How does an antibody grip a surface where positive charges, negative charges and small greasy patches lie side by side? Covering a polar group strips away its water, a cost that a well-placed partner has to repay. Our target, a ribosomal protein eL8/eL30/eS12/Gadd45 domain-containing protein from Eubacteriales, poses this problem across its helices and a short strand.

Target sequence: MQKSKFRSYMGFAARSKNIQVGYNTALVLIANKKVKLLLIAEDVGDNTKKKLTQKCVTNNIKYRVFGKASELSHMTGNVDKGVFAIMDKEFAESICKEIDLIQSEREVSNGS

Starting antibody Fv: VH: EVQLVQSGAEVKKPGESLKISCKGSGYDFSIFNLGWVRQMPGKGLEWMGYIFLLQDETRYSEKFKVQVTISADKSISTAYLQWSSLKASDTAMYYCARHLIGSVPRQYFAVWGQGTLVTVSS VL: DIVMTQTPLSLSVTPGQPASISCRSSQSLVDSDGDTFLHWYLQKPGQSPQLLIYEGSNRASGVPDRFSGSGSGTDFTLKISRVEAEDVGVYYCMQTFNYQHTFGQGTKVEIK

Here is the predicted structure of the unmutated complex.
């Protein structure tokens, strides 16, 4: 799978102002329960992943760890960002579904 | 290839300690959840607990939380299940298994180890 | 604690015939976001368990389409439209609600 739907949804969400970016911004939005999906790049530092995901679990916020920061930044019109808060339920559901599909295909391809 | 490889079968006596291992390969060990499942001879599957490696936290089934310790060493991509004092009733097959990456609802076991048979007898 | 009840506990099926396995939970396994926390596994004789159906109705990669999952709330069903010899084993439902996991008792499927 080429990620083309994932890229499209991320781009649409960003252009419609449904994505907030950055570590400090995400912490605030998670604490206020405004985030529908927190997307953390795979290459973000371990301490940052730990703190954000602990916060998500505490606040019952969905999260995914997926993609490279450079690619995600490019998809959303940003530079050097590794943390993306999706604020709209429908975009969050579409993005999450695409991430889940890509990761399920990787499990089959690698295992057999 | 994503794999979970468990340590070999164990034959122990009641009162002895034991630590069995599960080594993950083919993926970034530090960002997935990894759990343990018991199957007593001729019986069904029982979830024991799992470790959230990304959060450095554990969750235990109420049944098992004082009976075993779940831990991991990220530097060698290895999770552990250990007993301080084995009982004959601990005789079982023990599986490690990995969740998918991410939060709810993806906490279900997609990749399984081959199992470690533990036999505890006097 | 969520109690999971499977019926039947044993099923003897003529090859080519359908099979149906029921799983009931003591509380709803569908949350306010519409996510389903019920999954199905197959353990073939002498093997580790394998994921069959996830999140209520989604087939894991490589699982034949003769397997289908359905249901909502507290009642879930796994159906095999045409049982084949390779389908023998023990089928388990598993709930994953609130970061806890509970397996059903298992349903042993045999060929007549």
């Amino acid at each position: 799978m080429q990620k083309s739907k994932f890229r499209s949804y991320m781009g649409f969400a960003a252009r419609s102002k449904n994505i907030q970016v950055g570590y400090n911004t995400a912490l605030v939005l998670i604490a206020n329960k405004k985030v529908k999906l927190l997307l953390i790049a795979e290459d973000v530092g371990d301490n940052t992943k730990k703190k954000l995901t602990q916060k998500c679990v505490t606040n019952n916020i969905k999260y995914r760890v997926f993609g490279k920061a450079s690619e995600l930044s490019h998809m959303t019109g940003n530079v050097d960002k590794g943390v993306f808060a999706i604020m709209d339920k429908e975009f969050a559901e579409s993005i999450c579904k695409e991430i889940d599909l890509i990761q399920s295909e990787r499990e089959v391809s690698n295992g057999s | 290839e994503v794999q979970l490889v468990q340590s070999g079968a164990e034959v122990k006596k009641p009162g002895e300690s034991l630590k069995i291992s599960c080594k993950g390969s083919g993926y970034d060990f530090s960002i997935f959840n990894l759990g343990w499942v018991r199957q007593m001879p001729g019986k069904g599957l029982e979830w024991m607990g799992y470790i959230f490696l990304l959060q450095d936290e554990t969750r235990y089934s109420e049944k098992f939380k004082v009976q075993v310790t779940i831990s991991a060493d990220k530097s060698i991509s290895t999770a552990y299940l250990q007993w301080s004092s084995l009982k004959a009733s601990d005789t079982a097959m023990y599986y490690c298994a990995r969740h998918l990456i991410g939060s709810v609802p993806r906490q279900y076991f997609a990749v399984w180890g081959q199992g470690t048979l533990v036999t505890v007898s006097s | 604690d969520i109690v999971m009840t499977q019926t039947p506990l044993s099923l003897s099926v003529t090859p080519g015939q359908p099979a149906s396995i029921s799983c009931r939970s003591s509380q709803s396994l569908v949350d306010s976001d519409g996510d389903t926390f019920l999954h199905w596994y197959l353990q073939k004789p002498g093997q580790s368990p394998q994921l069959l159906i996830y999140e209520g109705s989604n087939r894991a990669s490589g699982v034949p389409d003769r397997f289908s999952g359905s249901g909502s709330g507290t009642d879930f069903t796994l159906k095999i439209s045409r049982v084949e010899a390779e389908d023998v084993g023990v089928y388990y439902c598993m709930q994953t609600f609130n970061y806890q996991h509970t397996f059903g008792q298992g349903t042993k499927v045999e060929i007549k």

Every structure and binding effect here comes from computation rather than measurement. Antibody residues carry H: or L: for the heavy or light chain, target residues have no prefix, and numbering is sequential along each chain. Each round edits the incumbent, the best design so far.

## Round 1: An acid in CDR-H2

What does H:Gln55Glu do?

Prediction: Affinity is far lower. The glutamine hydrogen-bonds to the target's Thr53 and Tyr63 and rests against Gln54, whereas the variant has no reliable pose. Glutamate has a similar shape, so its charge or the lost amide donor is the likely trouble.

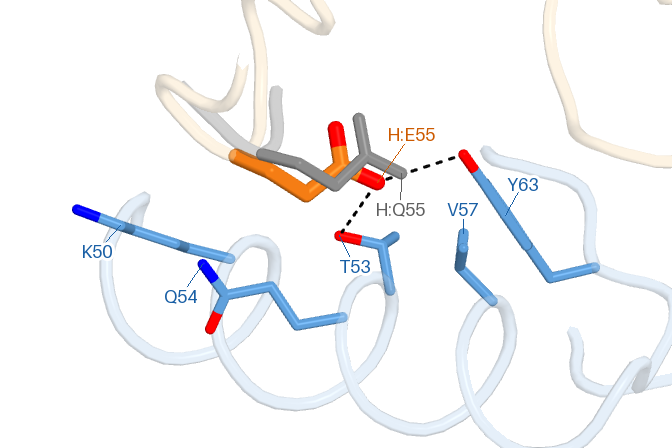
H:Gln55Glu, with the old side chain gray, the new one orange, and target residues including Thr53, Gln54 and Tyr63 blue. Each close-up shows one of several predicted models, with close polar atoms joined by dashes; the description keeps to bonds found in a majority of the models.

## Round 2: A base in CDR-H2

How does the opposite charge, H:Gln55Arg, fare?

Prediction: It is far inferior by the score. Again the glutamine's contacts give way to an uncertain pose. Since both charges fail, this spot probably prefers a neutral side chain, though arginine's length may also matter.

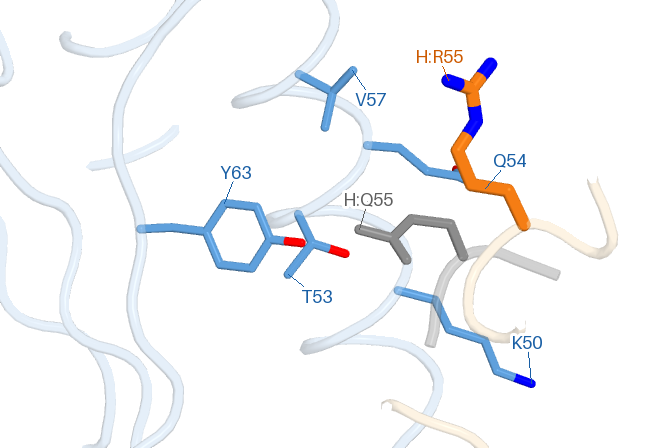
H:Gln55Arg beside target Lys50, Thr53, Gln54 and Tyr63.

## Round 3: Glutamate to serine

What about H:Glu57Ser, further along CDR-H2?

Prediction: The modelled interface deteriorates. The glutamate only grazes Gln54, yet with serine the antibody cannot be placed confidently. So faint a contact does not explain the loss.

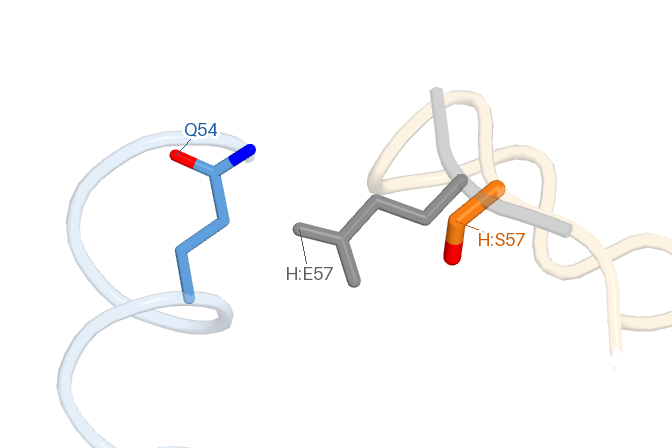
H:Glu57Ser with target Gln54.

## Round 4: Arginine in, arginine out

What happens with H:Gln55Arg + H:Arg106Gly?

Prediction: Affinity is much lower, and no dependable pose emerges. In the incumbent, H:Arg106 of CDR-H3 forms a salt bridge with Asp100 and a hydrogen bond with Gln103. H:Gln55Arg is already very damaging alone, so we learn little about the glycine.

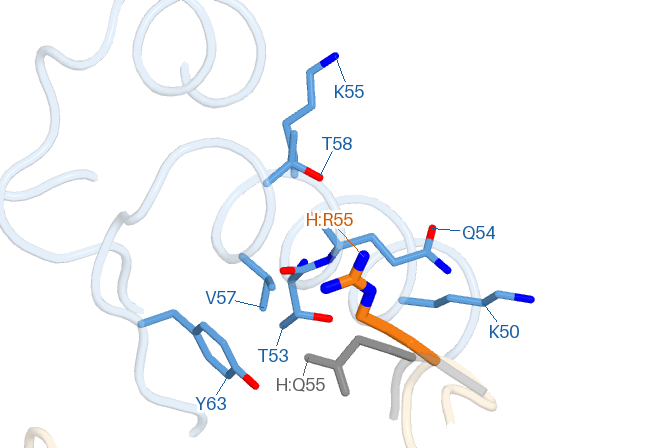
H:Gln55Arg laid onto the earlier design's pose, near target Thr53, Gln54, Val57 and Tyr63.

## Round 5: Two edits in CDR-H3

Where does H:Ile101Asn + H:Arg106Gly land?

Prediction: The pair is superior by the score and becomes the incumbent. Isoleucine simply leans on Val65 and Gln103. Asparagine still touches Val65, but also hydrogen-bonds to its backbone and to Gln103, plausibly satisfying polar groups that a hydrocarbon can only cover.

Glycine gives up the Asp100 salt bridge and arginine's own bond to Gln103, while removing a positive charge from beside Arg64. Elsewhere, H:Ser103 loses a hydrogen bond to Arg64. This round alone cannot divide the credit.

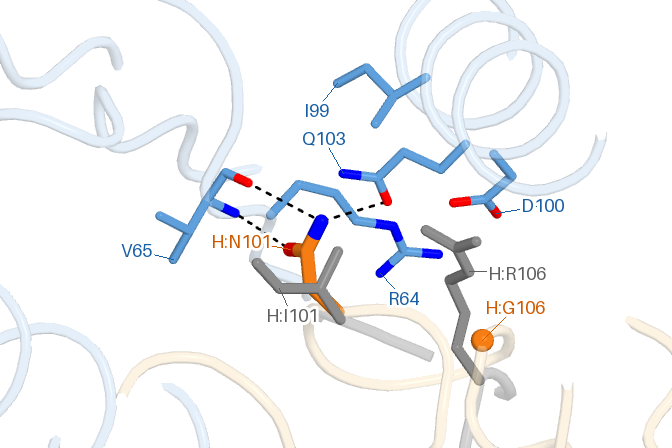
H:Ile101Asn + H:Arg106Gly among target Arg64, Val65, Asp100 and Gln103.

## Round 6: Amide or hydrocarbon

What if H:Asn101Ile reverses just one of those edits?

Prediction: Affinity is lower. Isoleucine lies against Asp100 and Gln103, and the hydrogen bonds to Gln103 and the Val65 backbone disappear. With everything else held fixed, asparagine is the favored residue, probably because of those bonds.

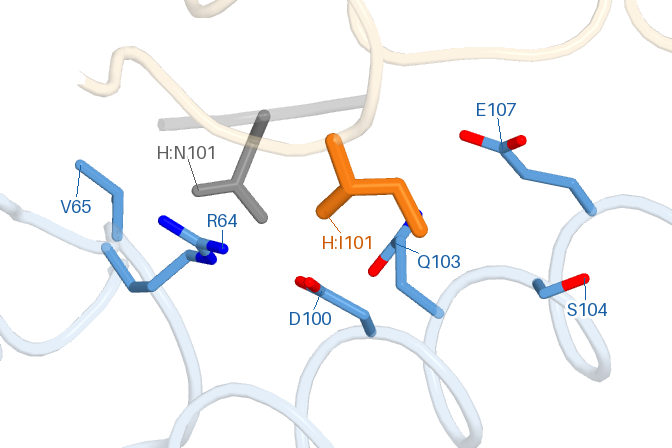
H:Asn101Ile with target Val65, Asp100 and Gln103.

## Round 7: A pair of isoleucines

How does CDR-H3 respond to H:Asn101Ile + H:Val104Ile?

Prediction: The modelled interface deteriorates sharply, leaving no trustworthy pose. The asparagine's hydrogen-bonding group is gone, and a valine that just brushes Lys62 grows larger. The drop exceeds that of round 6, suggesting that the extra bulk hurts in this setting.

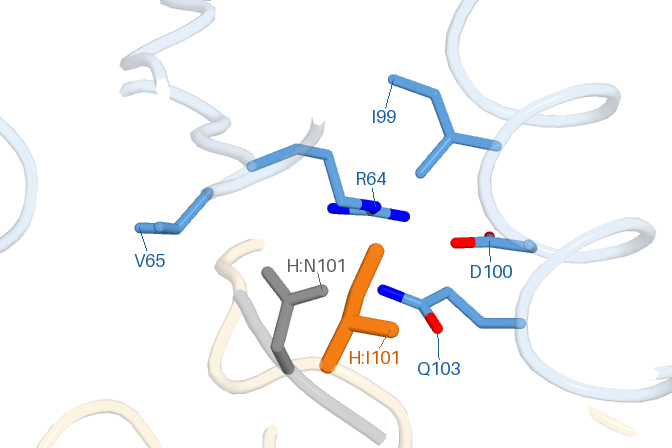
H:Asn101Ile near target Arg64, Val65 and Gln103.

## Round 8: Both third loops

What comes of H:Asn101Ile + L:Tyr99Asn?

Prediction: This variant is inferior by the score. Isoleucine meets Arg64 in place of asparagine's bonds to Val65 and Gln103. In CDR-L3, the tyrosine covers Val57, while its shorter replacement finds no lasting partner. H:Gln55 also trades its Tyr63 bond for one to the Lys50 backbone. Since H:Asn101Ile loses alone, the tyrosine's worth stays unclear.

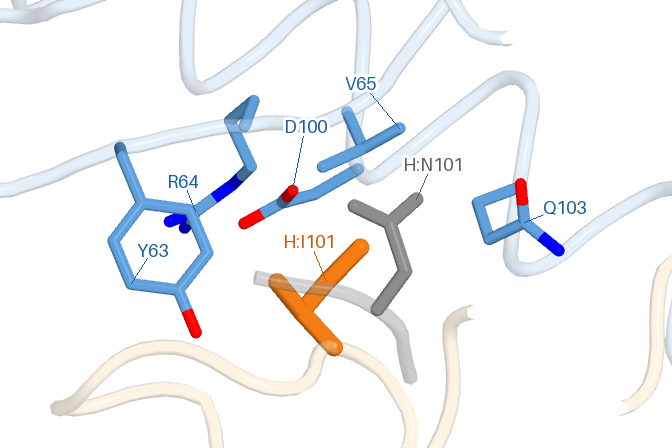
H:Asn101Ile alongside target Tyr63, Arg64 and Val65.

## Round 9: Reshaping CDR-H3

What is the effect of H:Leu100Ile + H:Asn101Gly + H:Val104Ile?

Prediction: Affinity comes out lower. Both isoleucines only skim the target, like the residues they replace, and glycine has no side chain to bond with Val65 or Gln103. New hydrogen bonds, from the H:Gly102 backbone to Tyr63 and from L:Tyr99 to Asn60, apparently do not compensate.

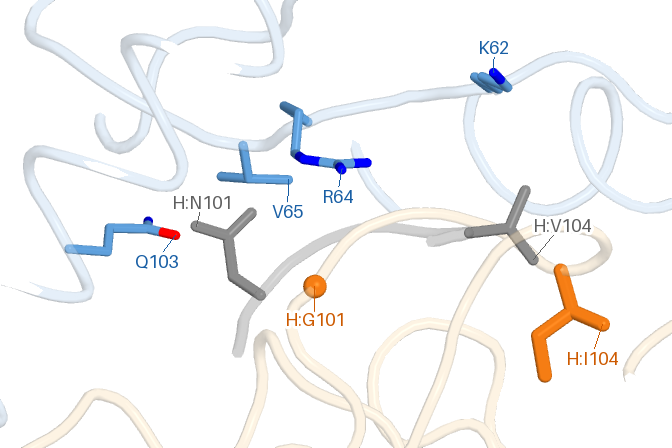
H:Asn101Gly + H:Val104Ile with target Lys62, Arg64, Val65 and Gln103.

## Round 10: Two acids and a ring

How does H:Leu54Asp + H:Ser103Trp + H:Val104Glu compare?

Prediction: By the score it is greatly inferior, and its pose is unresolved. In the incumbent, H:Leu54 rests on Lys49, H:Ser103 hydrogen-bonds to the Tyr63 backbone, and H:Val104 hardly reaches Lys62. Tryptophan may not fit so near the strand, but either new acid could share the blame.

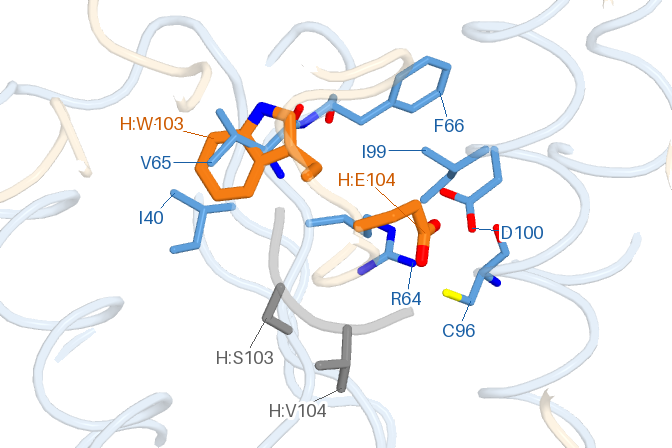
H:Ser103Trp + H:Val104Glu laid onto the earlier design's pose, near target Arg64, Val65, Phe66 and Asp100.

## Round 11: A visit to CDR-H1

Does H:Phe32Leu change anything?

Prediction: The modelled interface deteriorates. Phenylalanine makes only glancing contact with Glu107, and leucine makes none that persists. H:Ser103 also loses its bond to the Tyr63 backbone, and L:Tyr99 leaves Val57. These remote losses suggest that the ring helps position the binding loops.

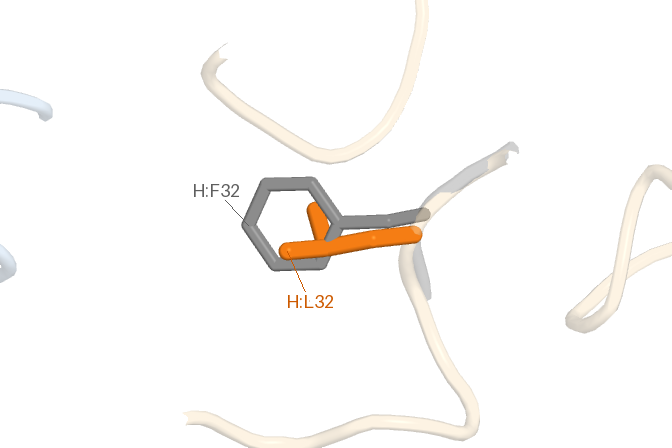
H:Phe32Leu, with the old binder laid onto the new pose and no target residue near enough to draw.

## Round 12: Charge at the base of CDR-H3

What follows from H:Arg98Gly + H:Leu100Asp?

Prediction: Affinity is far lower, with no convincing pose. The edits remove the arginine that pairs with Glu107 and put an acid where leucine grazes Asp100. Lost attraction and added repulsion are both plausible at this acidic helix, though the round cannot separate them.

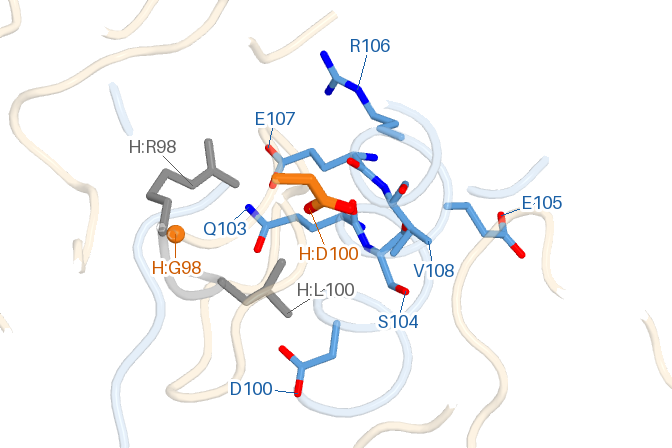
H:Arg98Gly + H:Leu100Asp laid onto the earlier design's pose, facing target Asp100, Gln103, Ser104 and Glu107.

## Round 13: Amide or hydroxyl

How does H:Asn101Ser perform?

Prediction: Serine is inferior by the score. It keeps the hydrogen bond to the Val65 backbone, but neither the packing against that valine nor the bond to Gln103. Polarity alone seems insufficient, and asparagine's longer reach probably matters too.

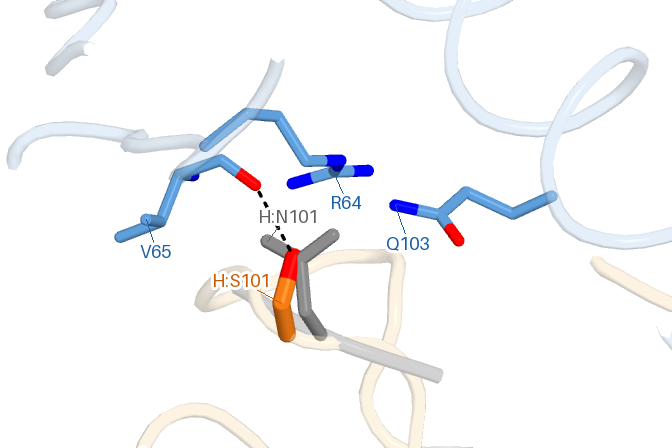
H:Asn101Ser with target Arg64, Val65 and Gln103.

## Round 14: Neutral swaps in three loops

What does H:Gln55Ile + H:Val104Thr + L:Ser32Asn bring?

Prediction: The modelled interface improves, and all three edits enter the incumbent. Isoleucine gives up glutamine's hydrogen bond to Tyr63 but nestles against Lys50 as well as Thr53 and Gln54. Nearby, H:Phe52 gains contact with Thr53 and Tyr63.

H:Thr104 only brushes Lys62 and Arg64, and the CDR-L1 position has no stable contact before or after. Better nonpolar packing on the helix is a reasonable reading, consistent with the failed charges at H:55, but no edit is isolated.

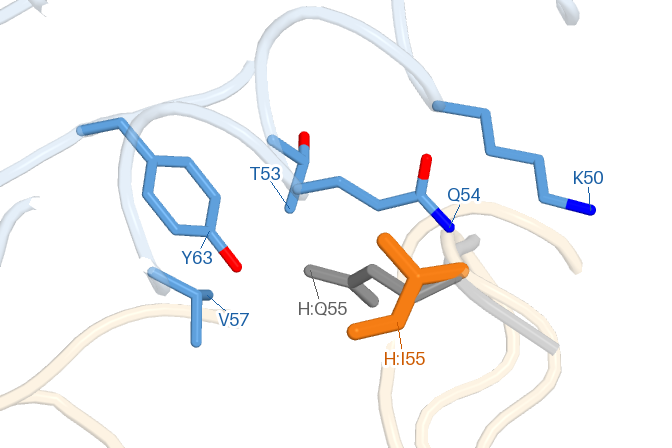
H:Gln55Ile beside target Lys50, Thr53, Gln54 and Tyr63.

## Round 15: Glycine or arginine

What happens when H:Gly106Arg restores the starting residue?

Prediction: Affinity is higher, making this the incumbent. Glycine scarcely touches Arg64, whereas arginine lies along both Arg64 and Asp100 and forms a salt bridge with the latter. Among other shifts, H:Gln107 gains a hydrogen bond to Tyr63 as H:Phe52 leaves that residue. The gains appear to outweigh repulsion from Arg64, which suggests that round 5 succeeds despite its glycine.

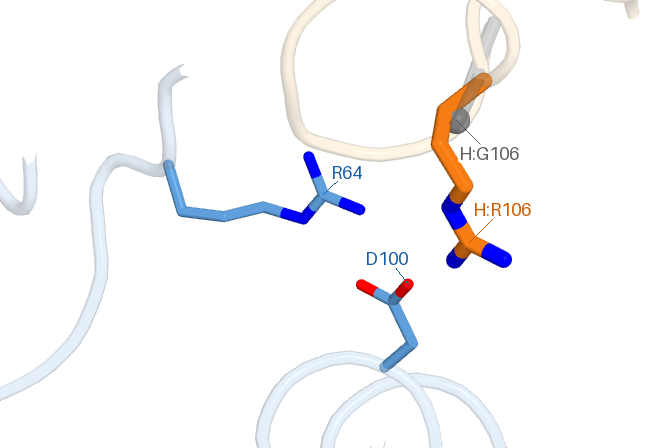
H:Gly106Arg with target Arg64 and Asp100.

## Round 16: A hydroxyl and a charge reversal

Where does H:Phe52Tyr + L:Asp35Arg stand?

Prediction: It is far inferior by the score and cannot be positioned reliably. Tyrosine adds a hydroxyl to a CDR-H2 ring seated on Thr53 and Val57. In CDR-L1, arginine replaces the acid that pairs with Lys62. Repulsion there is a natural suspect, although crowding at the ring could also contribute.

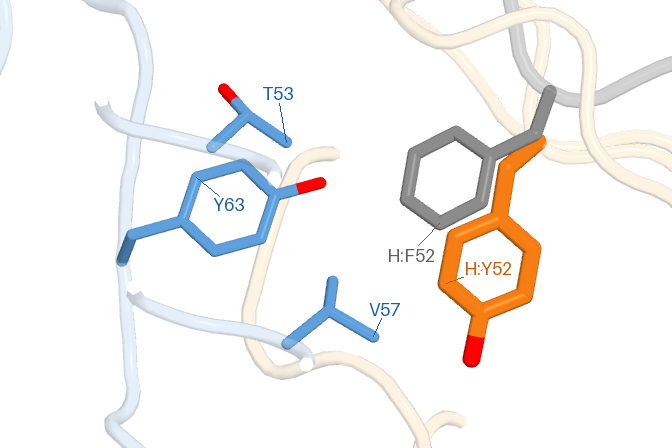
H:Phe52Tyr near target Thr53, Val57 and Tyr63.

## Round 17: A larger aromatic

What does H:Phe52Trp do by itself?

Prediction: The modelled interface deteriorates severely. Tryptophan keeps Val57 but leaves Thr53, instead touching and hydrogen-bonding to Tyr63, which loses its bond with H:Gln107. The larger ring may disturb a close fit, though the contacts do not fully account for so large a drop.

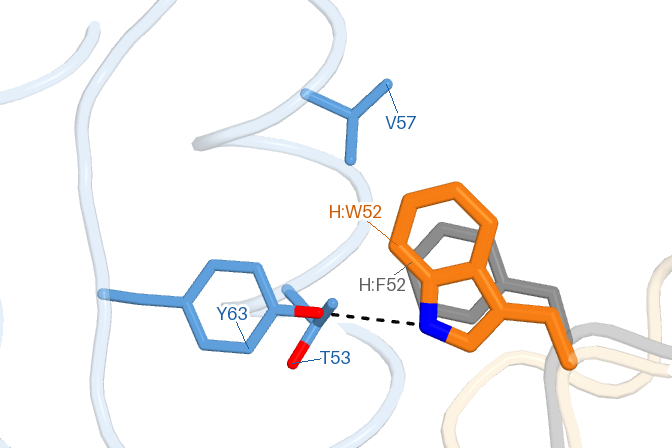
H:Phe52Trp with target Thr53, Val57 and Tyr63.

## What this target wants

The best design is the incumbent from round 15, far superior to the start by the score. It carries H:Gln55Ile + H:Ile101Asn + H:Val104Thr + L:Ser32Asn.

Its sequence: VH: EVQLVQSGAEVKKPGESLKISCKGSGYDFSIFNLGWVRQMPGKGLEWMGYIFLLIDETRYSEKFKVQVTISADKSISTAYLQWSSLKASDTAMYYCARHLNGSTPRQYFAVWGQGTLVTVSS VL: DIVMTQTPLSLSVTPGQPASISCRSSQSLVDNDGDTFLHWYLQKPGQSPQLLIYEGSNRASGVPDRFSGSGSGTDFTLKISRVEAEDVGVYYCMQTFNYQHTFGQGTKVEIK

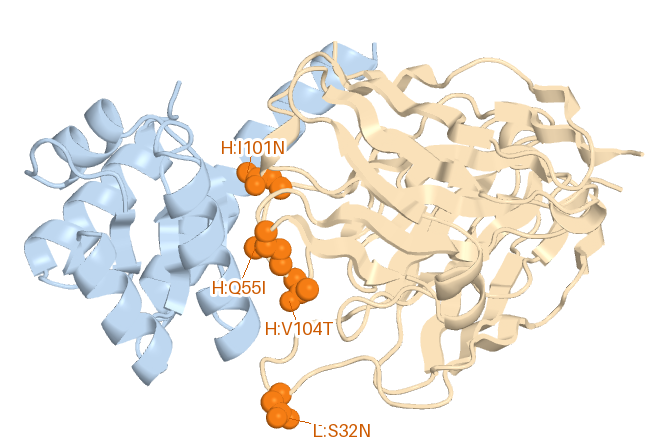
The whole final complex, with the target pale blue, the binder pale orange, and side chains that differ from the start as orange spheres.

Along the target's strand, the predictions favor compact polar side chains that bond to the backbone: H:Asn101 at Val65 and H:Ser103 at Tyr63. Asparagine has the clearest support, beating both isoleucine and serine in single edits.

On the helix bearing Thr53 and Val57, they favor uncharged packing from H:Phe52, H:Leu54 and H:Ile55. Around these patches, the preferred design matches charges: H:Arg106 with Asp100, H:Arg98 with Glu107, H:Asp56 with Lys50 and L:Asp35 with Lys62. Only the first of these positions is tested alone.

The predictions argue against either charge at H:55, tryptophan at H:52, and combinations that put like charges in place of complementary ones or crowd the strand. They also favor keeping H:Phe32 and H:Glu57, whose replacement lowers predicted affinity even though they hardly touch the target.